The target is a bacterial toxin of the BrnT family.

Target sequence: MRVAIIWDPAKNDANVRKHGVSFEEAQALFASGEDYLELFDDAHSDTEDRFIAIGPIARGLVLVVWTEWEDEVVRIISARWATPFERTLYINHPEGKP

Starting antibody Fv, numbered sequentially along each chain: VH: QVQLQESGPGLVKPSETLSLTCTVSGFSFSYDYWHWVRQAPGKGLEWLGVIRHTGRAYYNTPFTSRLTISVDTSKNQFSLKLSSVTAADTAVYYCARRFLPSSFHWGQGTLVTVSS VL: EIVLTQSPDFQSVTPKEKVTITCRASQSVSRFLHWYQQKPDQSPKLLIKHVSTLVSGIPSRFSGSGSGTDFTLTINSLEAEDAATYYCQQNSRLSSTFGQGTKLEIK

A model of the two together, with the target as the first chain:
């Protein structure tokens, strides 16, 4: 089966140290079957389009920054816990409620 | 590359149930959204609904009383049933895959004619 | 529900002309707006994703611009093979909607 989600292992290690969440754990957002909020990351899309996904995983609500790698492959750039404001964005989007 | 293939009867009698299956090859269902779209002859594209591997489905409002989308992950298939059809339901029916970042990857489409 | 309204519905065009097709959304779709080309008896073919990203294999004469609610597909120097119906699509939510289509014919 083709790998759909990839990342740089060194960035994953740094992300765990900085945010306490691994990309292995964060990718569950995409496979959970729960709806998640999709946003375009205007602030960080200067050299490549970057997207934001906000949604639930087992330990809480996560924000995942990702980009498309070679058609139909997600590359995770960073992951962290959603802020209270970002949780409000998630709860209020029309198709993101459980 | 992912391939999607619609299958089912090309002719359905009025008042009966239109039933189609989309068979997906090459990928797991877990990451994707699985859509049905139709196009009546000479008309535009009409979105019908979407399903995830969990069986959670969302339908276009005009179809909520007649349309059921279902998934069988063990067979890599998702299906459409449209009840109480009329001639207005004659269309090419497409299944489509939406992978996380973008737009649809479309099946070939199958014409279904509703006629006596 | 997010409605996409395209303009024009139909246009007869001469080869080598610049053609502009617009798509207006009833609500912001951010950059989750895509453009398709469809020829008779074929599935829709993706041209541009996320407003302005040209899909691999699509000629560079196609381009897209816009944001939020107002979007434009441009064909710079039309070719005969570009006669087709063009659709915009939004998928900023689980549901999706399509514009009504713009048919281009060659004069």
């Amino acid at each position: 089966m083709r790998v759909a989600i990839i990342w740089d292992p060194a960035k994953n290690d740094a992300n765990v140290r900085k945010h306490g969440v691994s990309f292995e754990e964060a990718q569950a957002l995409f496979a959970s079957g729960e709806d998640y909020l999709e946003l375009f990351d205007d602030a960080h899309s200067d050299t490549e389009d970057r997207f934001i996904a906000i949604g639930p995983i087992a330990r809480g609500l996560v924000l995942v920054v990702w980009t498309e790698w070679e058609d139909e492959v997600v590359r995770i750039i960073s992951a962290r816990w959603a802020t209270p404001f970002e949780r409000t964005l998630y709860i209020n989007h029309p198709e993101g409620k459980p | 590359q992912v391939q999607l293939q619609e299958s089912g009867p090309g002719l359905v009698k009025p008042s009966e149930t239109l039933s189609l299956t989309c068979t997906v090859s090459g990928f797991s269902f877990s990451y994707d959204y699985w859509h049905w779209v139709r196009q009546a002859p000479g008309k535009g594209l009409e979105w019908l609904g979407v399903i995830r591997h969990t069986g959670r489905a969302y339908y276009n409002t005009p179809f909520t009383s007649r349309l059921t989308i279902s998934v069988d992950t063990s067979k890599n298939q998702f299906s459409l049933k449209l009840s109480s059809v009329t001639a207005a339901d004659t269309a090419v029916y497409y299944c489509a895959r939406r992978f996380l970042p973008s737009s649809f990857h479309w099946g070939q489409g199958t014409l279904v004619t509703v006629s006596s | 529900e997010i409605v996409l309204t395209q303009s024009p519905d139909f246009q007869s065009v001469t080869p080598k002309e610049k053609v502009t097709i617009t798509c207006r959304a009833s609500q912001s779709v951010s950059r989750f707006l895509h453009w398709y080309q469809q020829k008779p008896d074929q599935s829709p073919k993706l041209l541009i994703k996320h407003v302005s990203t040209l899909v691999s294999g699509i000629p560079s004469r196609f381009s897209g611009s816009g944001s939020g609610t107002d979007f434009t597909l441009t064909i710079n120097s039309l070719e005969a093979e570009d006669a087709a119906t063009y659709y915009c699509q939004q998928n900023s939510r689980l549901s999706s909607t399509f514009g009504q289509g713009t048919k281009l014919e060659i004069k």

None of these binders has been made or assayed, so every structure and binding effect is a prediction.

## Round 1: heavy 52

Heavy Arg52Gln comes out behind the starting design in the prediction. In CDR-H2, the arginine hydrogen-bonds to the backbone of target Phe30 and rests against target Gly33. Glutamine keeps the Gly33 contact but loses the bond, perhaps because it is too short. Heavy Tyr58 and light Leu94 also lose interactions with target Asp35, although heavy Ser102 gains a hydrogen bond to target Glu68. The starting design remains the parent sequence.

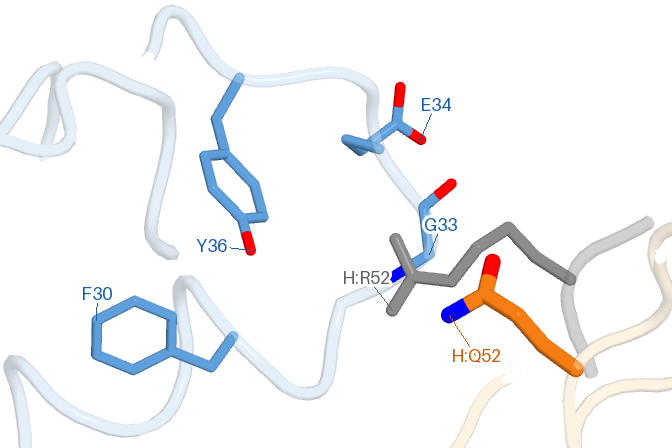
Heavy Arg52Gln, with the old side chain in gray, the new one in orange, and target Phe30, Gly33, Glu34 and Tyr36 in blue. These views use one predicted model apiece and draw its polar contacts as dashes; the discussion ignores those that don't recur across predictions.

## Round 2: light 31

With light Arg31Phe, predicted binding is much weaker, and the replacement is dropped. This CDR-L1 arginine lies against target Phe40. Pairing aromatic rings might seem attractive, but the variant cannot be placed reliably on the target, so its contacts offer no explanation.

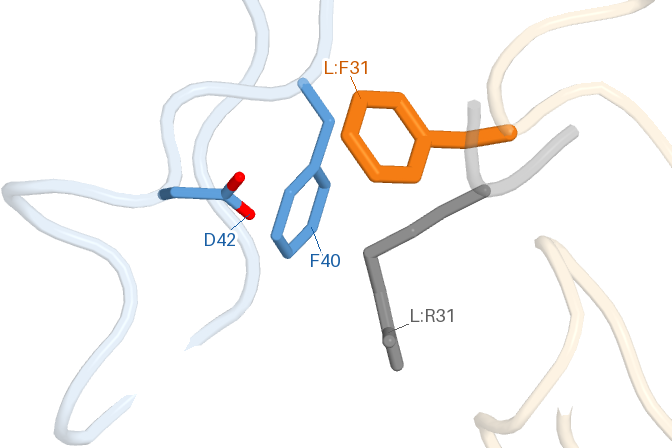
Light Arg31Phe beside target Phe40 and Asp42.

## Round 3: heavy 31 and 101, light 32 and 93

Heavy Tyr31Trp and Pro101Leu, combined with light Phe32Trp and Arg93Glu, underperform in silico. In the parent sequence, heavy Tyr31 covers target Ile5, Phe30 and Ala31, and heavy Pro101 meets target Trp66 and Glu68. Light Phe32 sits against target Glu38, Leu39 and Phe51, and light Arg93 against target Pro94 and Glu95.

The variant's binding mode is uncertain. Larger side chains may crowd the interface, or the new glutamate may repel target Glu95, but no single replacement can be blamed. None is kept.

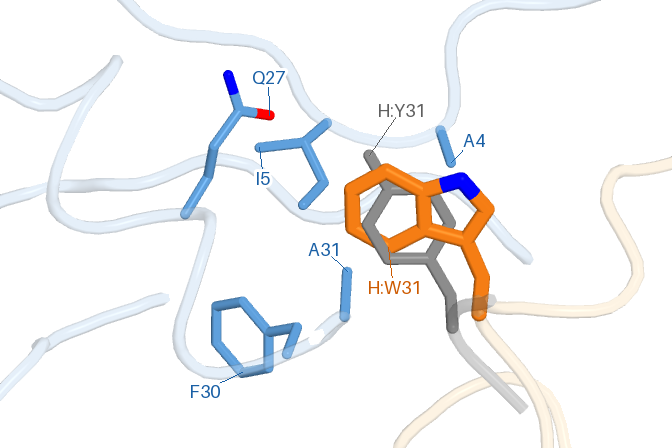
Heavy Tyr31Trp among target Ala4, Ile5, Gln27, Phe30 and Ala31.

## Round 4: light 32

Light Phe32Tyr is predicted to be deleterious and is discarded. It adds only a hydroxyl to the CDR-L1 ring that contacts target Glu38, Leu39 and Phe51. Burying a polar group there may be costly, though no dependable model of the complex emerges to support that idea.

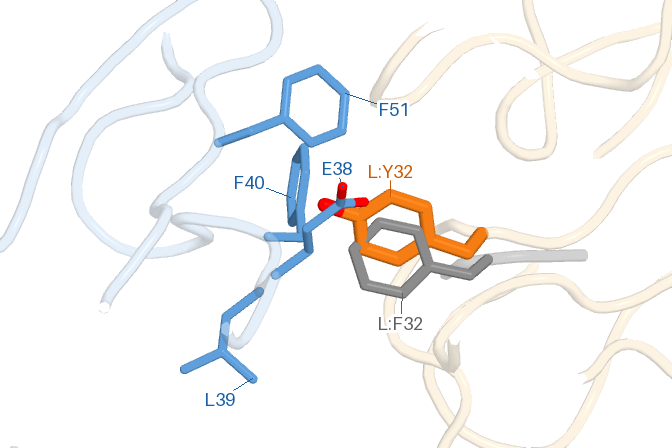
Light Phe32Tyr with target Glu38, Leu39, Phe40 and Phe51.

## Round 5: heavy 31, 32, 98 and 101

Together, heavy Tyr31Phe, Asp32Thr, Arg98Ile and Pro101Thr come out far behind in the prediction. Heavy Tyr31 and Pro101 provide packing in the parent sequence, heavy Asp32 has no consistent target partner, and heavy Arg98 forms a salt bridge with target Glu38. Isoleucine cannot make that bridge, which is a plausible cause, but the replacements are not separated and the new contacts are unresolved. The parent sequence stands.

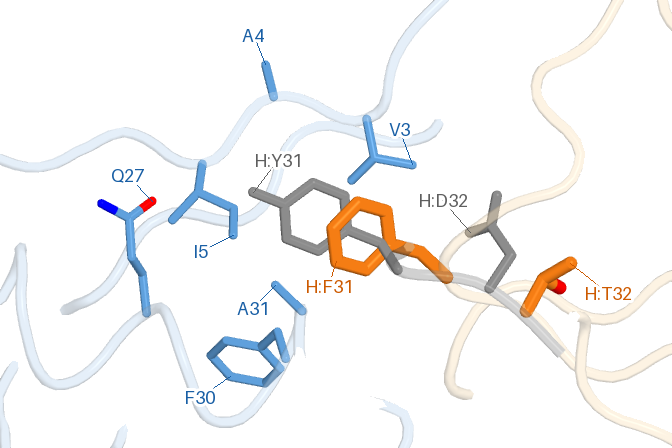
Heavy Tyr31Phe and Asp32Thr near target Ala4, Ile5, Gln27, Phe30 and Ala31.

## Round 6: light 94

Light Leu94Ala is predicted to be neutral. The CDR-L3 leucine leans on target Asp35 and hydrogen-bonds through its backbone to target Glu95. Alanine only grazes Glu95, and light Arg93 loses contact with target Pro94. The leucine's bulk therefore seems to contribute little, but with nothing gained it stays.

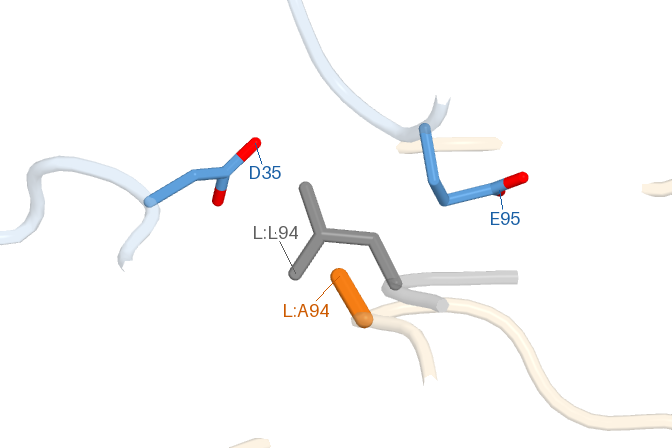
Light Leu94Ala next to target Asp35 and Glu95.

## Round 7: heavy 58

Predicted binding is essentially unchanged by heavy Tyr58Phe. Removing the hydroxyl ends a hydrogen bond to target Asp35, and the ring lies against target Gly96 and Lys97 instead. Light Leu94 also leaves Asp35, and light Thr53 loses its bond to target Asp49. The new packing may offset these losses, or they may matter little. Tyrosine is retained.

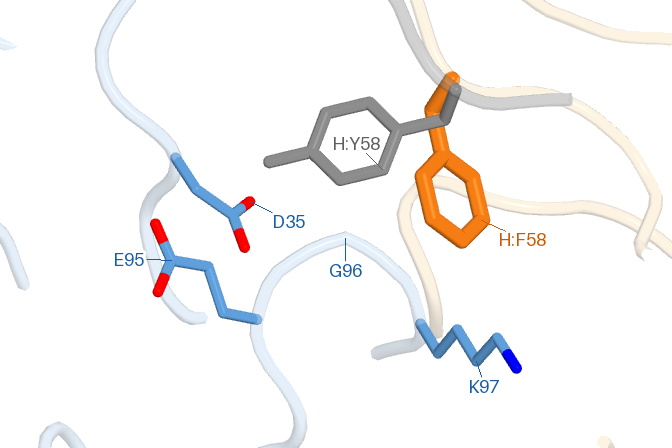
Heavy Tyr58Phe with target Asp35, Glu95, Gly96 and Lys97.

## Round 8: heavy 30, light 31, 32 and 94

A variant carrying heavy Ser30Glu and light Arg31Asn, Phe32Leu and Leu94Arg underperforms in silico and is set aside. In the parent sequence, heavy Ser30 skims target Phe30 and Ala31, light Arg31 and Phe32 cover the patch around target Phe40 and Phe51, and light Leu94 meets target Asp35. Shrinking the CDR-L1 side chains could loosen their fit, but the complex is too uncertain to assign a cause.

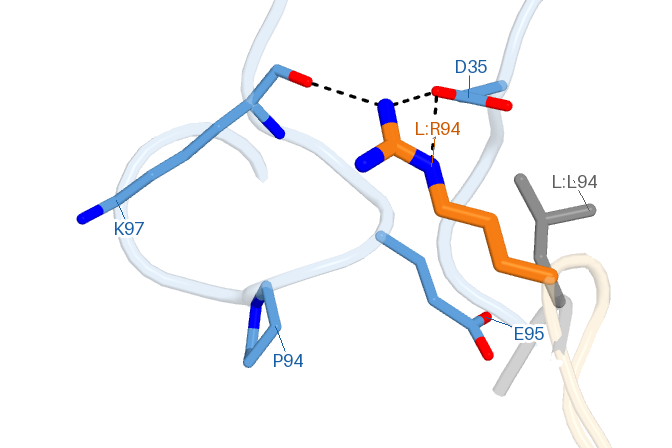
Light Leu94Arg near target Asp35, Pro94, Glu95 and Lys97.

## Round 9: heavy 53

Heavy His53Tyr comes out level in the prediction and is not adopted. Both residues hydrogen-bond to the backbone of target Ala31, suggesting that either polar ring serves at this CDR-H2 position. Elsewhere, heavy Ser102 gains a bond to target Glu68, while light Arg93 comes away from target Pro94.

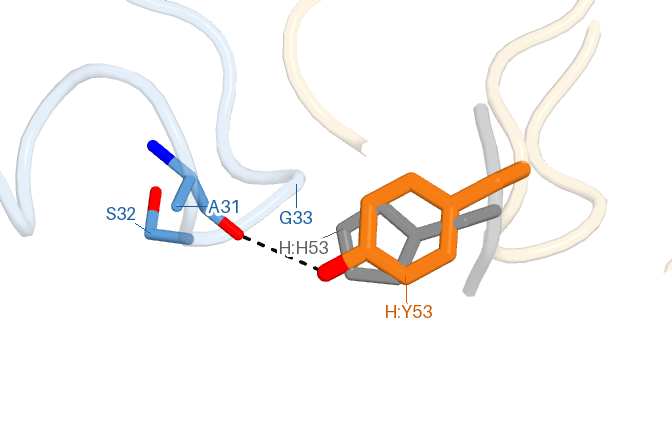
Heavy His53Tyr beside target Ala31, Ser32 and Gly33.

## Round 10: heavy 31, 52 and 101, light 31

When heavy Tyr31Leu, Arg52Thr and Pro101Val join light Arg31Val, predicted binding is weaker. Heavy Leu31 and light Val31 keep their predecessors' packing partners, and heavy Val101 meets target Glu38, Phe51 and Trp66. Heavy Thr52, however, loses hold of target Phe30 and Gly33.

The binder also shifts, so that target Asp35 exchanges its polar links to heavy Arg56 and Tyr58 for a salt bridge with light Arg93. A cost from losing heavy Arg52 would agree with round 1, though it is not isolated here. The set is dropped.

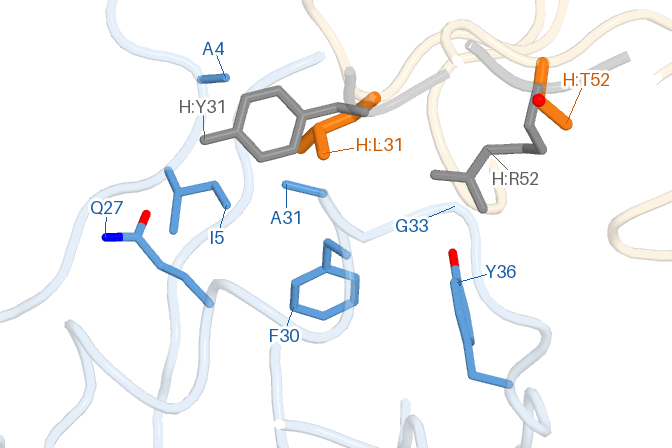
Heavy Tyr31Leu and Arg52Thr with target Ile5, Phe30, Ala31, Gly33 and Tyr36.

## Round 11: heavy 30, 98 and 99, light 31

The combination of heavy Ser30Phe, Arg98Asn and Phe99Thr with light Arg31Met is predicted to be strongly deleterious. In the parent sequence, heavy Phe99 nestles against target Ala4, Glu72, Val73 and Val74, and heavy Arg98 pairs with target Glu38. Removing both ring and charge may undermine CDR-H3, but the replacements facing target Ala31 and Phe40 could also contribute. The variant has no trustworthy bound arrangement and is not kept.

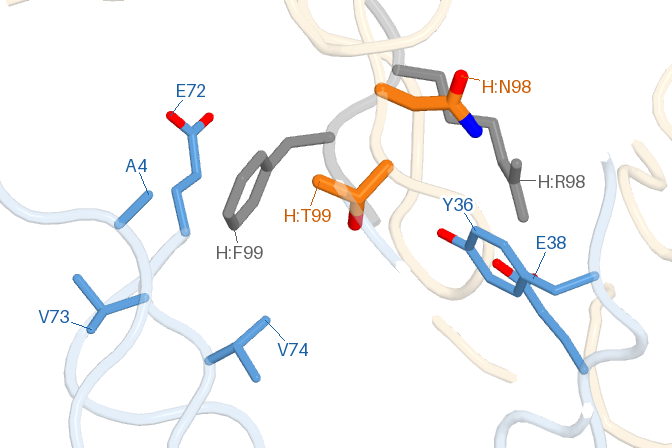
Heavy Phe99Thr and Arg98Asn, overlaid on the parent sequence's pose, with target Ala4, Glu38, Glu72, Val73 and Val74.

## Round 12: heavy 33

Heavy Tyr33Trp outperforms the parent sequence in silico. The CDR-H1 tyrosine brushes target Asp35 and Tyr36, while tryptophan makes only glancing contact with Tyr36, and heavy Arg56 loses its salt bridge to Asp35. These contacts do not explain the gain, although the larger ring may fill space better. This variant becomes the parent sequence.

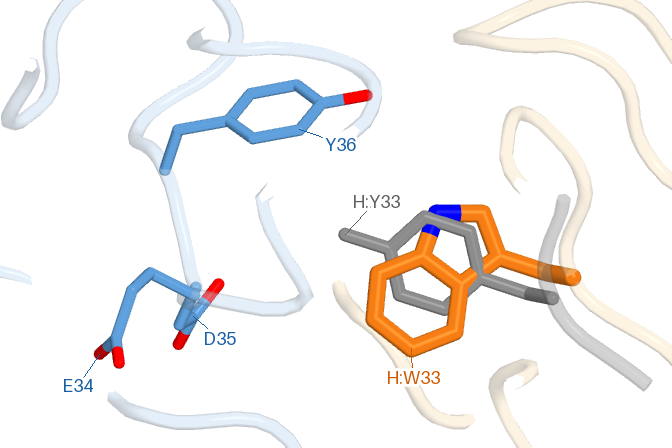
Heavy Tyr33Trp alongside target Glu34, Asp35 and Tyr36.

## Round 13: heavy 56

Heavy Arg56Lys leaves predicted binding about the same. In the current parent sequence, this arginine only skirts target Gly33, Glu34 and Asp35, and lysine finds no lasting partner. There seems to be little to lose here, and arginine stays.

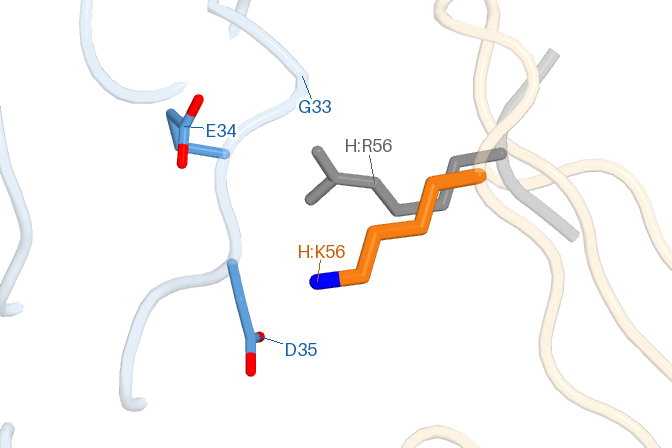
Heavy Arg56Lys near target Gly33, Glu34 and Asp35.

## Round 14: light 94

On its own, light Leu94Arg is predicted to be beneficial. Leucine at this stage rests on target Gly96, whereas arginine forms a salt bridge with target Asp35. Light Arg93 also pairs with Asp35 and settles against target Tyr36, to which heavy Trp33 now hydrogen-bonds. Heavy Phe99 loses contact with target Val73, and light Thr53 its bond to target Asp49.

Positive charge appears to suit this acidic loop, and the replacement is carried forward. Its showing in round 8 may reflect the accompanying replacements or the absence of heavy Trp33.

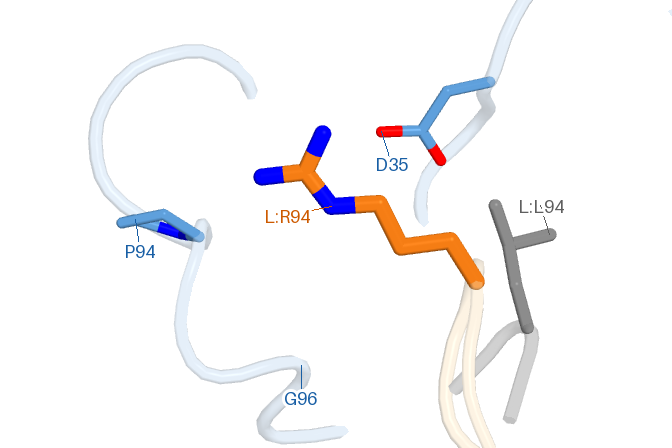
Light Leu94Arg with target Asp35, Pro94 and Gly96.

## Round 15: heavy 98, 101 and 103, light 51

Heavy Arg98Lys, Pro101Thr and Ser103Gly, together with light Val51Thr, come out ahead in the prediction. Heavy Lys98 preserves the salt bridge to target Glu38. Heavy Thr101 lies against target Glu38 and Trp66, where proline meets Phe51 and Trp66. Heavy 103 and light 51 have no regular target contact before or after.

Further away, heavy Tyr31 gains a hydrogen bond to target Gln27 and heavy Tyr58 engages target Asp35, while heavy His105 leaves target Glu72. A more flexible CDR-H3 might let the binder seat better, but the credit belongs to the group. All four enter the parent sequence.

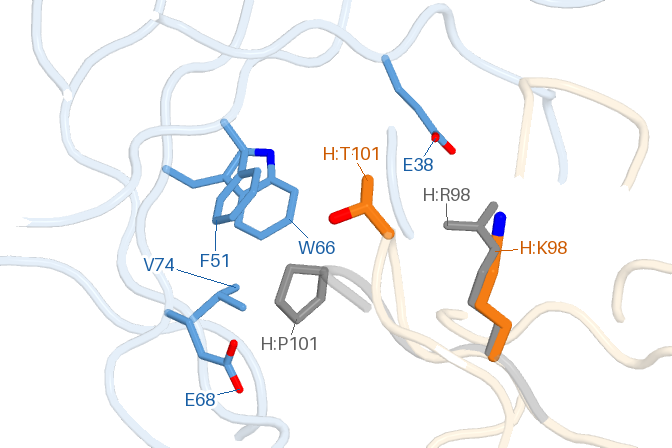
Heavy Pro101Thr and Arg98Lys among target Glu38, Phe51, Trp66, Glu68 and Val74.

## Round 16: light 94

Predicted binding is weaker with light Arg94Lys. Arginine both packs and pairs with target Asp35, and it lies along target Pro94, bonding to that residue's backbone. Lysine retains only the salt bridge. Light Arg93 also loses a hydrogen bond to target Tyr90 and heavy Tyr58 its packing against Asp35, though light Ser92 gains a bond to target Glu95. Arginine's broad guanidinium group apparently supplies more than charge, and it is retained.

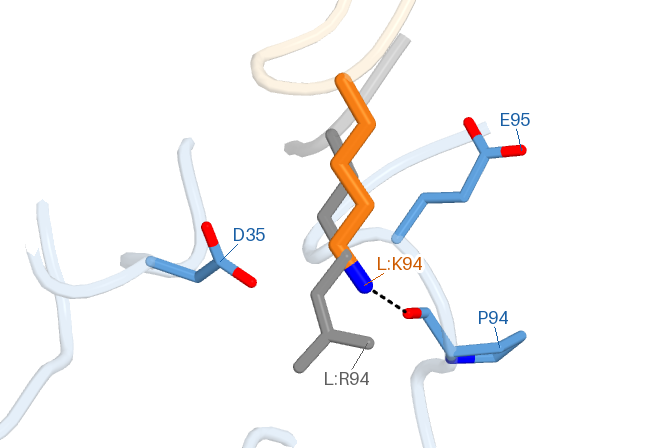
Light Arg94Lys beside target Asp35, Pro94 and Glu95.

## Round 17: heavy 98 and 101, light 92 and 94

Light Ser92Tyr, with the reversions heavy Lys98Arg, heavy Thr101Pro and light Arg94Leu, underperforms in silico. Heavy Arg98 still pairs with target Glu38 but sits near the like charge of target Lys97, and heavy Pro101 adds contact with target Phe51. Light Tyr92 trades serine's bond to the target Glu95 backbone for one to Pro98, lying along target Lys97 and Pro98.

Light Leu94 touches Glu95 but gives up target Asp35 and Pro94, and heavy Tyr31 and Trp33 lose their bonds to target Gln27 and Tyr36, respectively. Rounds 14 and 16 suggest that removing light Arg94 accounts for part of the decline. The parent sequence is unchanged.

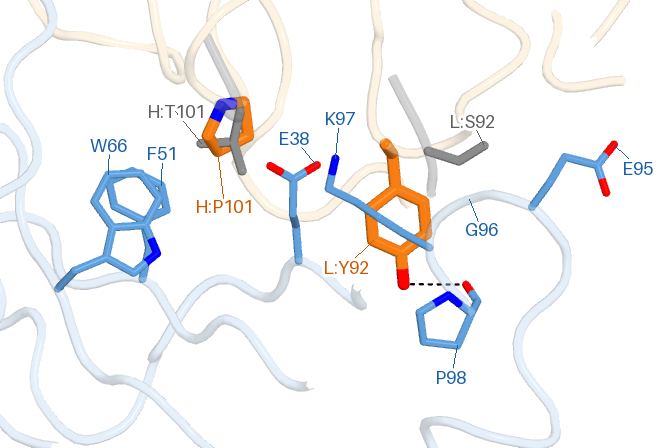
Heavy Thr101Pro and light Ser92Tyr with target Glu38, Phe51, Trp66, Glu95, Lys97 and Pro98.

## Final design

The best design is that of round 15, with much stronger predicted binding than the start and a confidently modelled interface. It carries heavy Tyr33Trp, Arg98Lys, Pro101Thr and Ser103Gly, and light Val51Thr and Leu94Arg.

Final sequence: VH: QVQLQESGPGLVKPSETLSLTCTVSGFSFSYDWWHWVRQAPGKGLEWLGVIRHTGRAYYNTPFTSRLTISVDTSKNQFSLKLSSVTAADTAVYYCARKFLTSGFHWGQGTLVTVSS VL: EIVLTQSPDFQSVTPKEKVTITCRASQSVSRFLHWYQQKPDQSPKLLIKHTSTLVSGIPSRFSGSGSGTDFTLTINSLEAEDAATYYCQQNSRRSSTFGQGTKLEIK

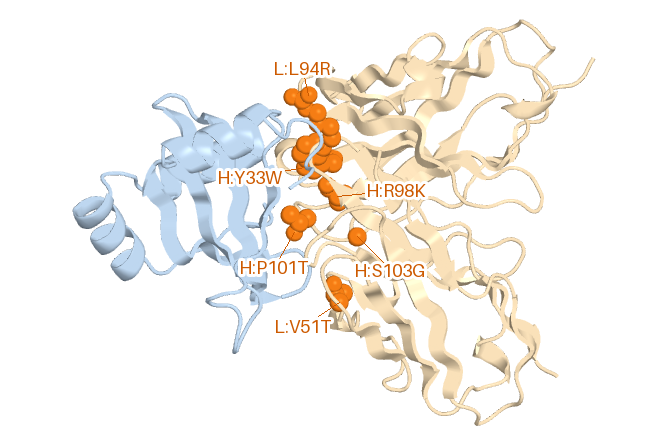
The final complex, with the target in pale blue, the binder in pale orange, and side chains that differ from the start as orange spheres.

## What this target wants

The predictions favor positive side chains facing the target's acidic surface. Light Arg93 and Arg94 engage target Asp35, with arginine preferred over lysine or leucine at light 94. Either arginine or lysine at heavy 98 pairs with target Glu38. Heavy Arg97 and light Lys49, never varied, reach target Glu72 and the Glu68/Asp71 pair, respectively.

They also favor tryptophan at heavy 33 beside target Tyr36, and arginine at heavy 52 to reach the target backbone. Hydrophobic packing comes from heavy Tyr31, Phe99 and Leu100 around target Ala4, Phe30 and Val74, and from light Phe32 at target Leu39 and Phe51. Heavy 53, 56 and 58 tolerate conservative replacements.

The predictions argue against phenylalanine at light 31, tyrosine at light 32 and shorter side chains at heavy 52. Removing the charge at heavy 98 or the ring at heavy 99 also looks unfavorable, although that evidence comes only from combined replacements.